The target is PCu(A)C, a copper chaperone from Acidisphaera. The site is a methionine-rich surface of strands and adjoining loops, which also carries histidines and several charged side chains.

Target sequence: MTVRPRFRQVRGRAARALFATGAAALIGTAALAAEPGLTVTDGWLRVIIAGRPAAGYFTVRNDGATPRVLNGARSPACGSLMLHRSTEAGGQERMEMVATATVPAHGTLRFTPGDYHLMCMQPTAAVRPGAKVPVTLTFADGGTVSGNFMVRGAKGQ

Starting nanobody: QVQLQESGGGLVQAGGSLRLSCTYSGQIKSRYPMGWFRQAPGKERETVATISSSGSSTQYADAVKGRFTISRDNAKDTVYLEMNSLKPEDTAVYYCASWYLGSGDDIYDNWGQGTQVTVSS

Residues are numbered sequentially along each chain, not by an antibody scheme. All structures and outcomes here come from computation rather than laboratory measurement. Mutations are always in the nanobody, and each mutant is compared with the parent, the best design so far.

## Positions 51 and 99

Ile51 grazes target Met97, while Trp99 in CDR3 lies against target Met82, Met95, Met119 and Met121 and hydrogen-bonds to His84. What happens with lysine in place of Ile51 and valine in place of Trp99?

The mutant is predicted to bind much more weakly, and no reliable pose emerges. Valine is probably too small to replace the indole ring, though lysine may also disturb the nanobody's core.

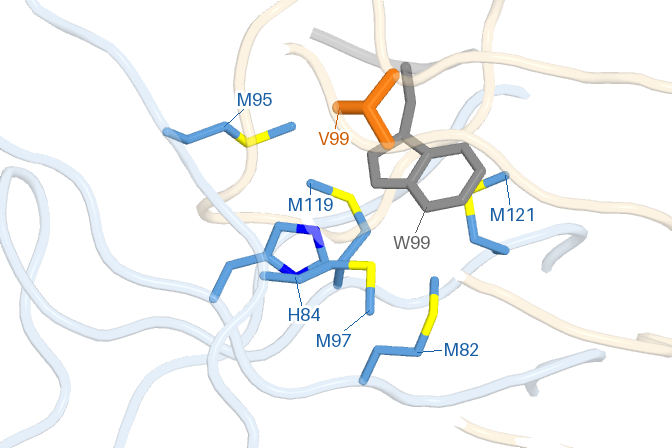
Valine (orange) in place of Trp99 (gray), overlaid on the parent's pose, with target His84 and surrounding methionines in blue. Here and below, any dashes link polar atoms that lie close in one sampled model; a bond that most other predictions lack is treated as absent in the text.

## Positions 53 and 99

Ser53 in CDR2 hydrogen-bonds to target Glu96. What about tyrosine in place of Ser53, with leucine in place of Trp99 among the target's methionines?

The modelled interaction gets far weaker, again without a dependable pose. Leucine lacks tryptophan's breadth and hydrogen-bond donor, a plausible cause, but tyrosine may share the blame.

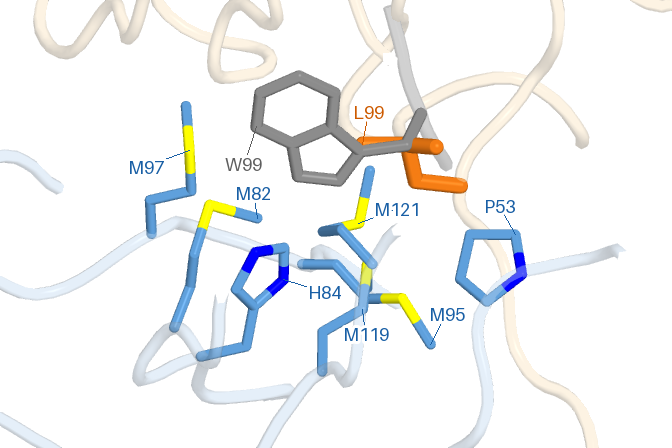
Leucine in place of Trp99, near target Met82, His84, Met95, Met119 and Met121.

## Positions 57 and 103

Ser57 in CDR2 skims target Met97, Val98 and Ala99; Ser103 in CDR3 has no lasting contact. How do threonine in place of Ser57 and arginine in place of Ser103 fare?

This mutant is predicted to bind more tightly and becomes the parent. Thr57 rests against target Met97 and Ala99, while Arg103 finds no steady partner. Threonine's extra methyl group is the likelier contributor, although neither mutation is tested alone.

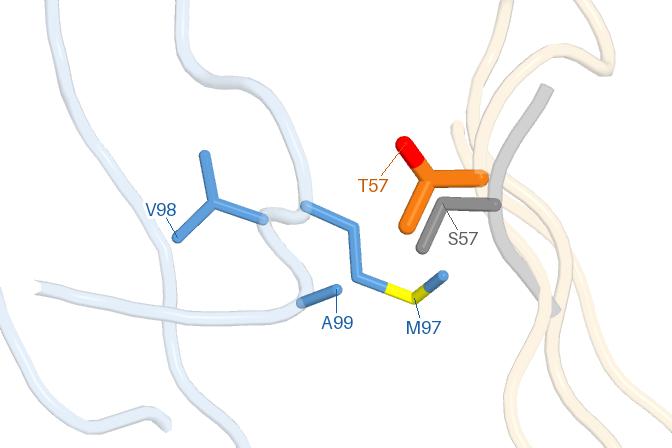
Threonine in place of Ser57, beside target Met97, Val98 and Ala99.

## Position 53

What does asparagine do in place of Ser53, which hydrogen-bonds to target Glu96?

Predicted binding is about the same, so the parent stays. Asn53 leans on target Glu96 and hydrogen-bonds to the backbone of Met95, apparently trading one polar contact for another.

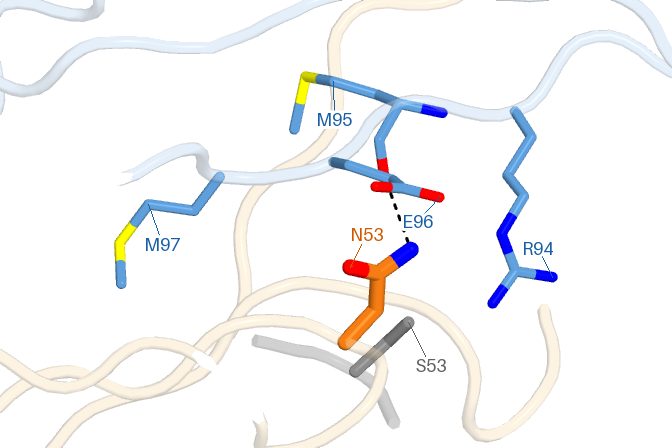
Asparagine in place of Ser53, beside target Met95 and Glu96.

## Positions 57 and 104

Thr57 sits against target Met97 and Ala99, and Gly104 in CDR3 just reaches target Arg46. What follows from arginine in place of Thr57 and lysine in place of Gly104?

The modelled interaction gets weaker. Arg57 hydrogen-bonds to the backbone of target Met97 but loses threonine's packing, and Lys104 makes a backbone hydrogen bond with target Arg46. Lost packing, or added positive charge near that arginine, may outweigh the new bonds.

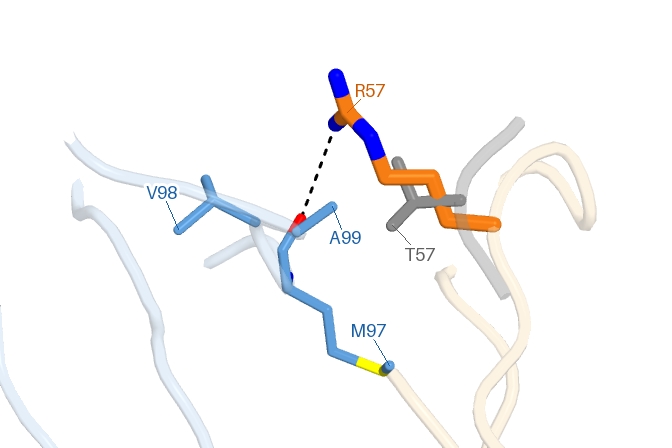
Arginine in place of Thr57, beside target Met97, Val98 and Ala99.

## Position 52

Ser52 in CDR2 lightly touches target Glu96 and Met97. What is the effect of tyrosine in its place?

Predicted binding is much weaker, with no trustworthy pose. There is probably too little room for an aromatic ring.

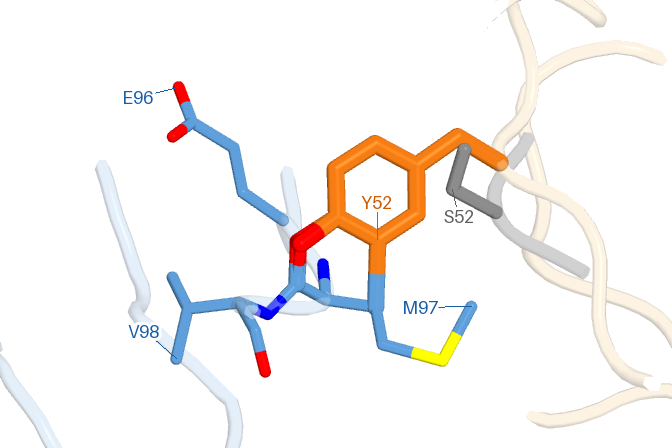
Tyrosine in place of Ser52, near target Glu96, Met97 and Val98.

## Positions 100 and 105

In CDR3, Tyr100 brushes target Met95, and Asp105 lies near the like-charged target Glu93. What comes of asparagine in place of Tyr100 and serine in place of Asp105?

The modelled interaction hardly changes, and neither mutation is kept. Asn100 still brushes target Met95, and Ser105 grazes target Arg46 and Tyr57. Removing the apparent repulsion brings no net gain here.

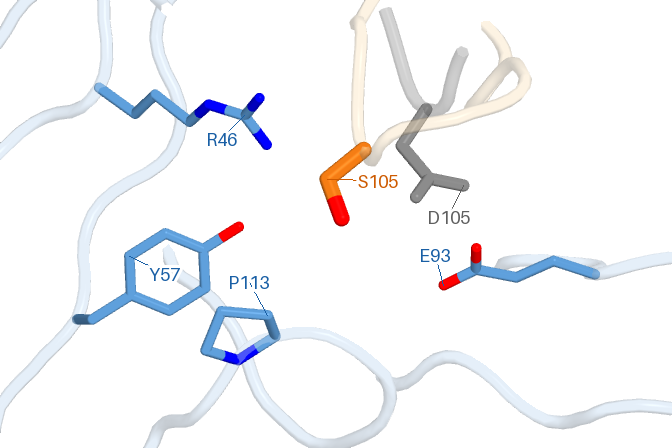
Serine in place of Asp105, with target Arg46, Tyr57, Glu93 and Pro113.

## Positions 31 and 107

In the parent, Arg31 in CDR1 has no stable contact, and Ile107 in CDR3 meets target Pro53 and Met119. What about threonine in place of Arg31 and leucine in place of Ile107?

The modelled interaction gets stronger, and both mutations carry forward. Leu107 keeps those contacts and adds target Ala55 and Met95, while Thr31 skims target Arg94, Met95 and Glu96. Leucine may fit this nonpolar patch better, or removing a positive charge near target Arg94 may help.

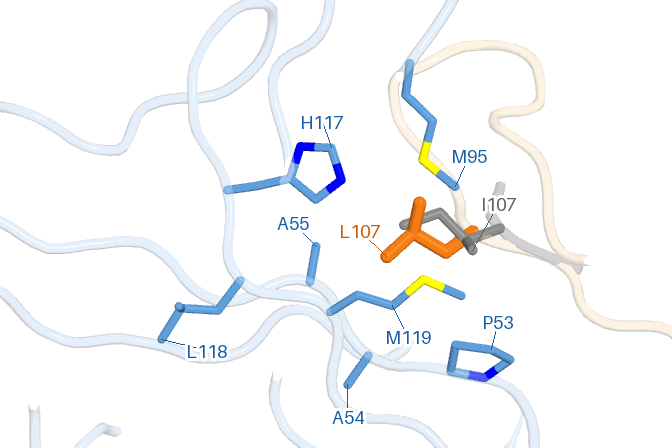
Leucine in place of Ile107, among target Pro53, Ala55, Met95 and Met119.

## Positions 104 and 106

Gly104 now has a backbone hydrogen bond with target Arg46; Asp106 forms a salt bridge to that arginine and touches target Ile48. What happens with alanine in place of Gly104 and histidine in place of Asp106?

The mutant is predicted to bind about as tightly as the parent, which stays. Both polar links disappear, but His106 still meets target Ile48. The salt bridge therefore seems dispensable.

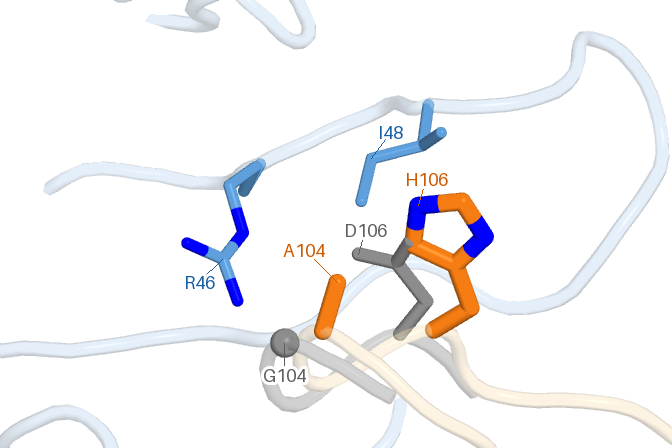
Histidine in place of Asp106 and alanine in place of Gly104, beside target Arg46 and Ile48.

## Positions 31 and 106

Thr31 skims target Arg94 and its neighbours, while Asp106 engages target Arg46 and Ile48. How do arginine in place of Thr31 and isoleucine in place of Asp106 fare?

This mutant is predicted to bind more weakly. Arg31 makes a backbone hydrogen bond with target Arg94, and Ile106 touches target Ile48 without a salt bridge. Since that bridge was previously lost without cost, the restored positive charge is a suspect, though isoleucine may suit the loop poorly.

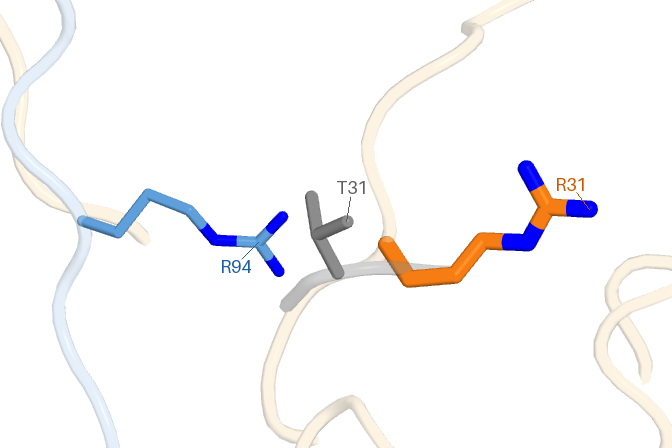
Arginine in place of Thr31, beside target Arg94.

## Position 100

Tyr100 makes only glancing contact with target Met95. What does histidine do in its place?

Predicted binding is essentially unchanged, and the parent is retained. His100 makes the same faint contact, suggesting this side chain contributes little.

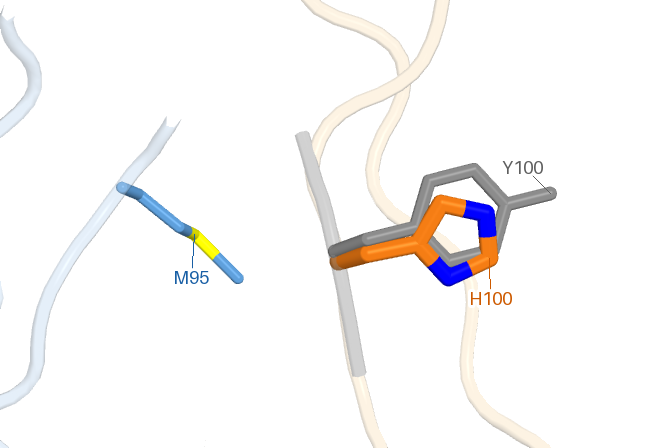
Histidine in place of Tyr100, near target Met95.

## Positions 51 and 53

Ile51 grazes target Met97, and Ser53 now hydrogen-bonds to target Arg94 and Glu96. What follows from leucine in place of Ile51 and aspartate in place of Ser53?

The modelled interaction stays about level, so neither is adopted. Leu51 still grazes target Met97. Asp53 forms a salt bridge with target Arg94 but sits near negative Glu96, so attraction and repulsion may cancel.

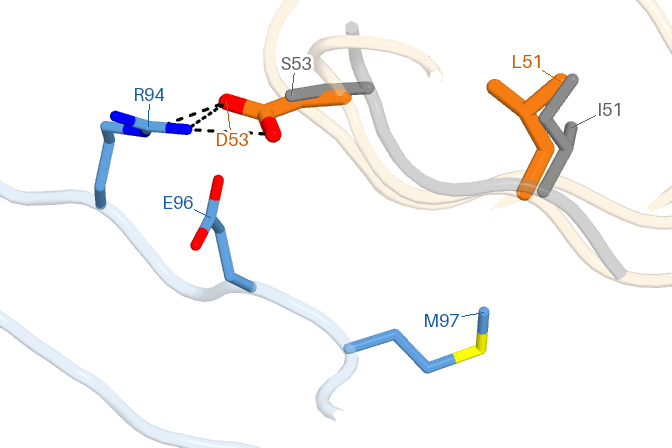
Aspartate in place of Ser53 and leucine in place of Ile51, with target Arg94, Glu96 and Met97.

## Positions 52 and 99

Ser52 brushes target Glu96 and Met97, while Trp99 engages target His84 and the methionine cluster. What about glycine in place of Ser52 and phenylalanine in place of Trp99?

The mutant is predicted to bind far more weakly. Phe99 retains most of the packing but loses target Met95 and the hydrogen bond to His84; Gly52 just reaches target Met97. An aromatic ring alone may be insufficient, though glycine could also loosen CDR2.

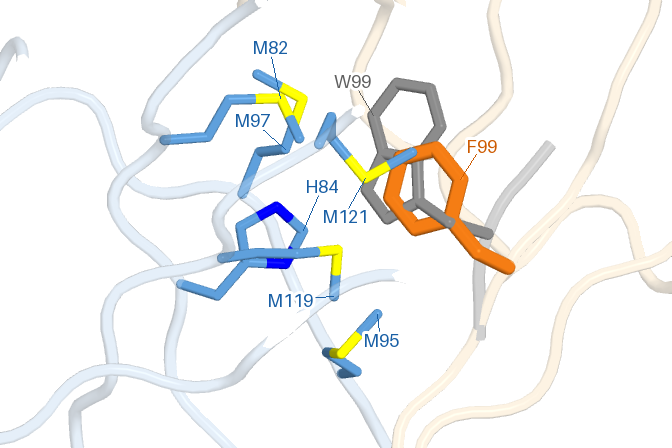
Phenylalanine in place of Trp99, among target Met82, His84, Met95, Met119 and Met121.

## Position 107

Leu107 lies against target Pro53, Ala55, Met95 and Met119. What happens with proline in its place?

Predicted binding gets tighter, making this the new parent. Pro107 gives up target Met95 and gains Ala54, while the nanobody's Leu101 reaches target His117. The compact ring may both fit the patch and steady CDR3.

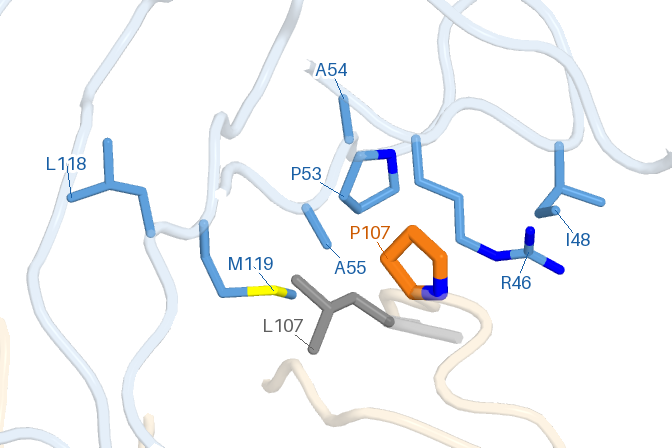
Proline in place of Leu107, beside target Pro53, Ala54, Ala55 and Met119.

## Position 101

Leu101 in CDR3 contacts target Met95, His117 and Met119. How does valine do in its place?

The modelled interaction gets much weaker. Val101 keeps the methionines but misses target His117, and the nanobody's Pro107 loses target Met119. Leucine's extra reach appears to matter.

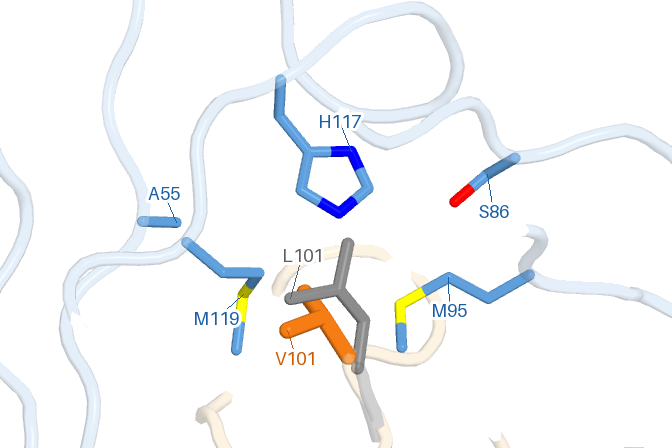
Valine in place of Leu101, near target Met95, His117 and Met119.

## Position 109

Asp109 in CDR3 rests on target Pro53. What does proline do in its place?

Much weaker binding is predicted. Pro109 touches target Arg52 and Pro53, but contacts shift elsewhere: Trp99 loses target Met119, and Thr57 loses target Met97. Proline's constrained backbone may reshape the loop and tilt the nanobody.

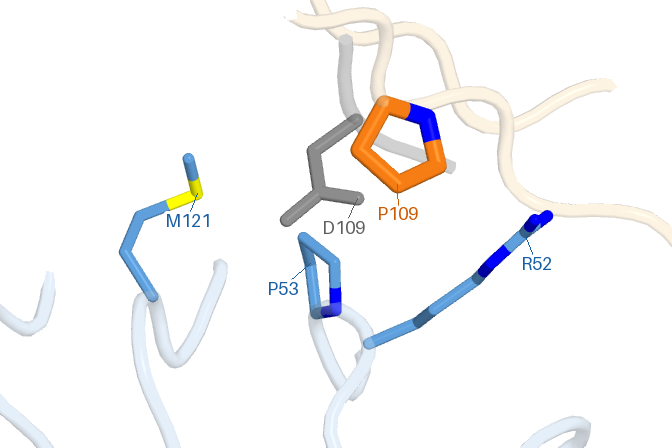
Proline in place of Asp109, with target Arg52, Pro53 and Met121.

## What the target wants

The best design overall: QVQLQESGGGLVQAGGSLRLSCTYSGQIKSTYPMGWFRQAPGKERETVATISSSGSTTQYADAVKGRFTISRDNAKDTVYLEMNSLKPEDTAVYYCASWYLGRGDDPYDNWGQGTQVTVSS

It carries Thr31, Thr57, Arg103 and Pro107, has a confidently modelled interface, and is predicted to bind much more tightly than the starting nanobody.

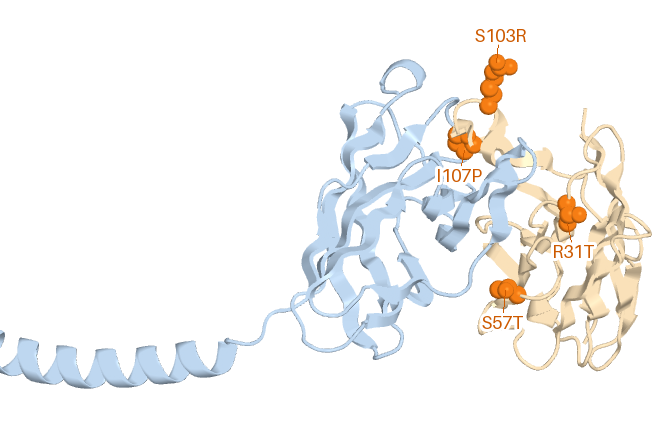
The final complex, with the target pale blue, the nanobody pale orange and its mutated side chains as orange spheres.

The predictions favor close nonpolar packing over the target's methionines. Binder Trp99 appears central, supplying a broad ring and a hydrogen bond to target His84; every mutant lacking it fares far worse, although each carries another mutation. Binder position 101 favors leucine's reach, 107 a compact proline, and 57 probably threonine against target Met97 and Ala99.

Binder positions 53, 100 and 105 tolerate the polar alternatives asparagine or aspartate, asparagine or histidine, and serine, respectively, and individual salt bridges seem to matter less than fit. The predictions argue against a bulky ring at 52, a shorter side chain at 101, proline at 109 and, less certainly, positive charges near target Arg46 and Arg94.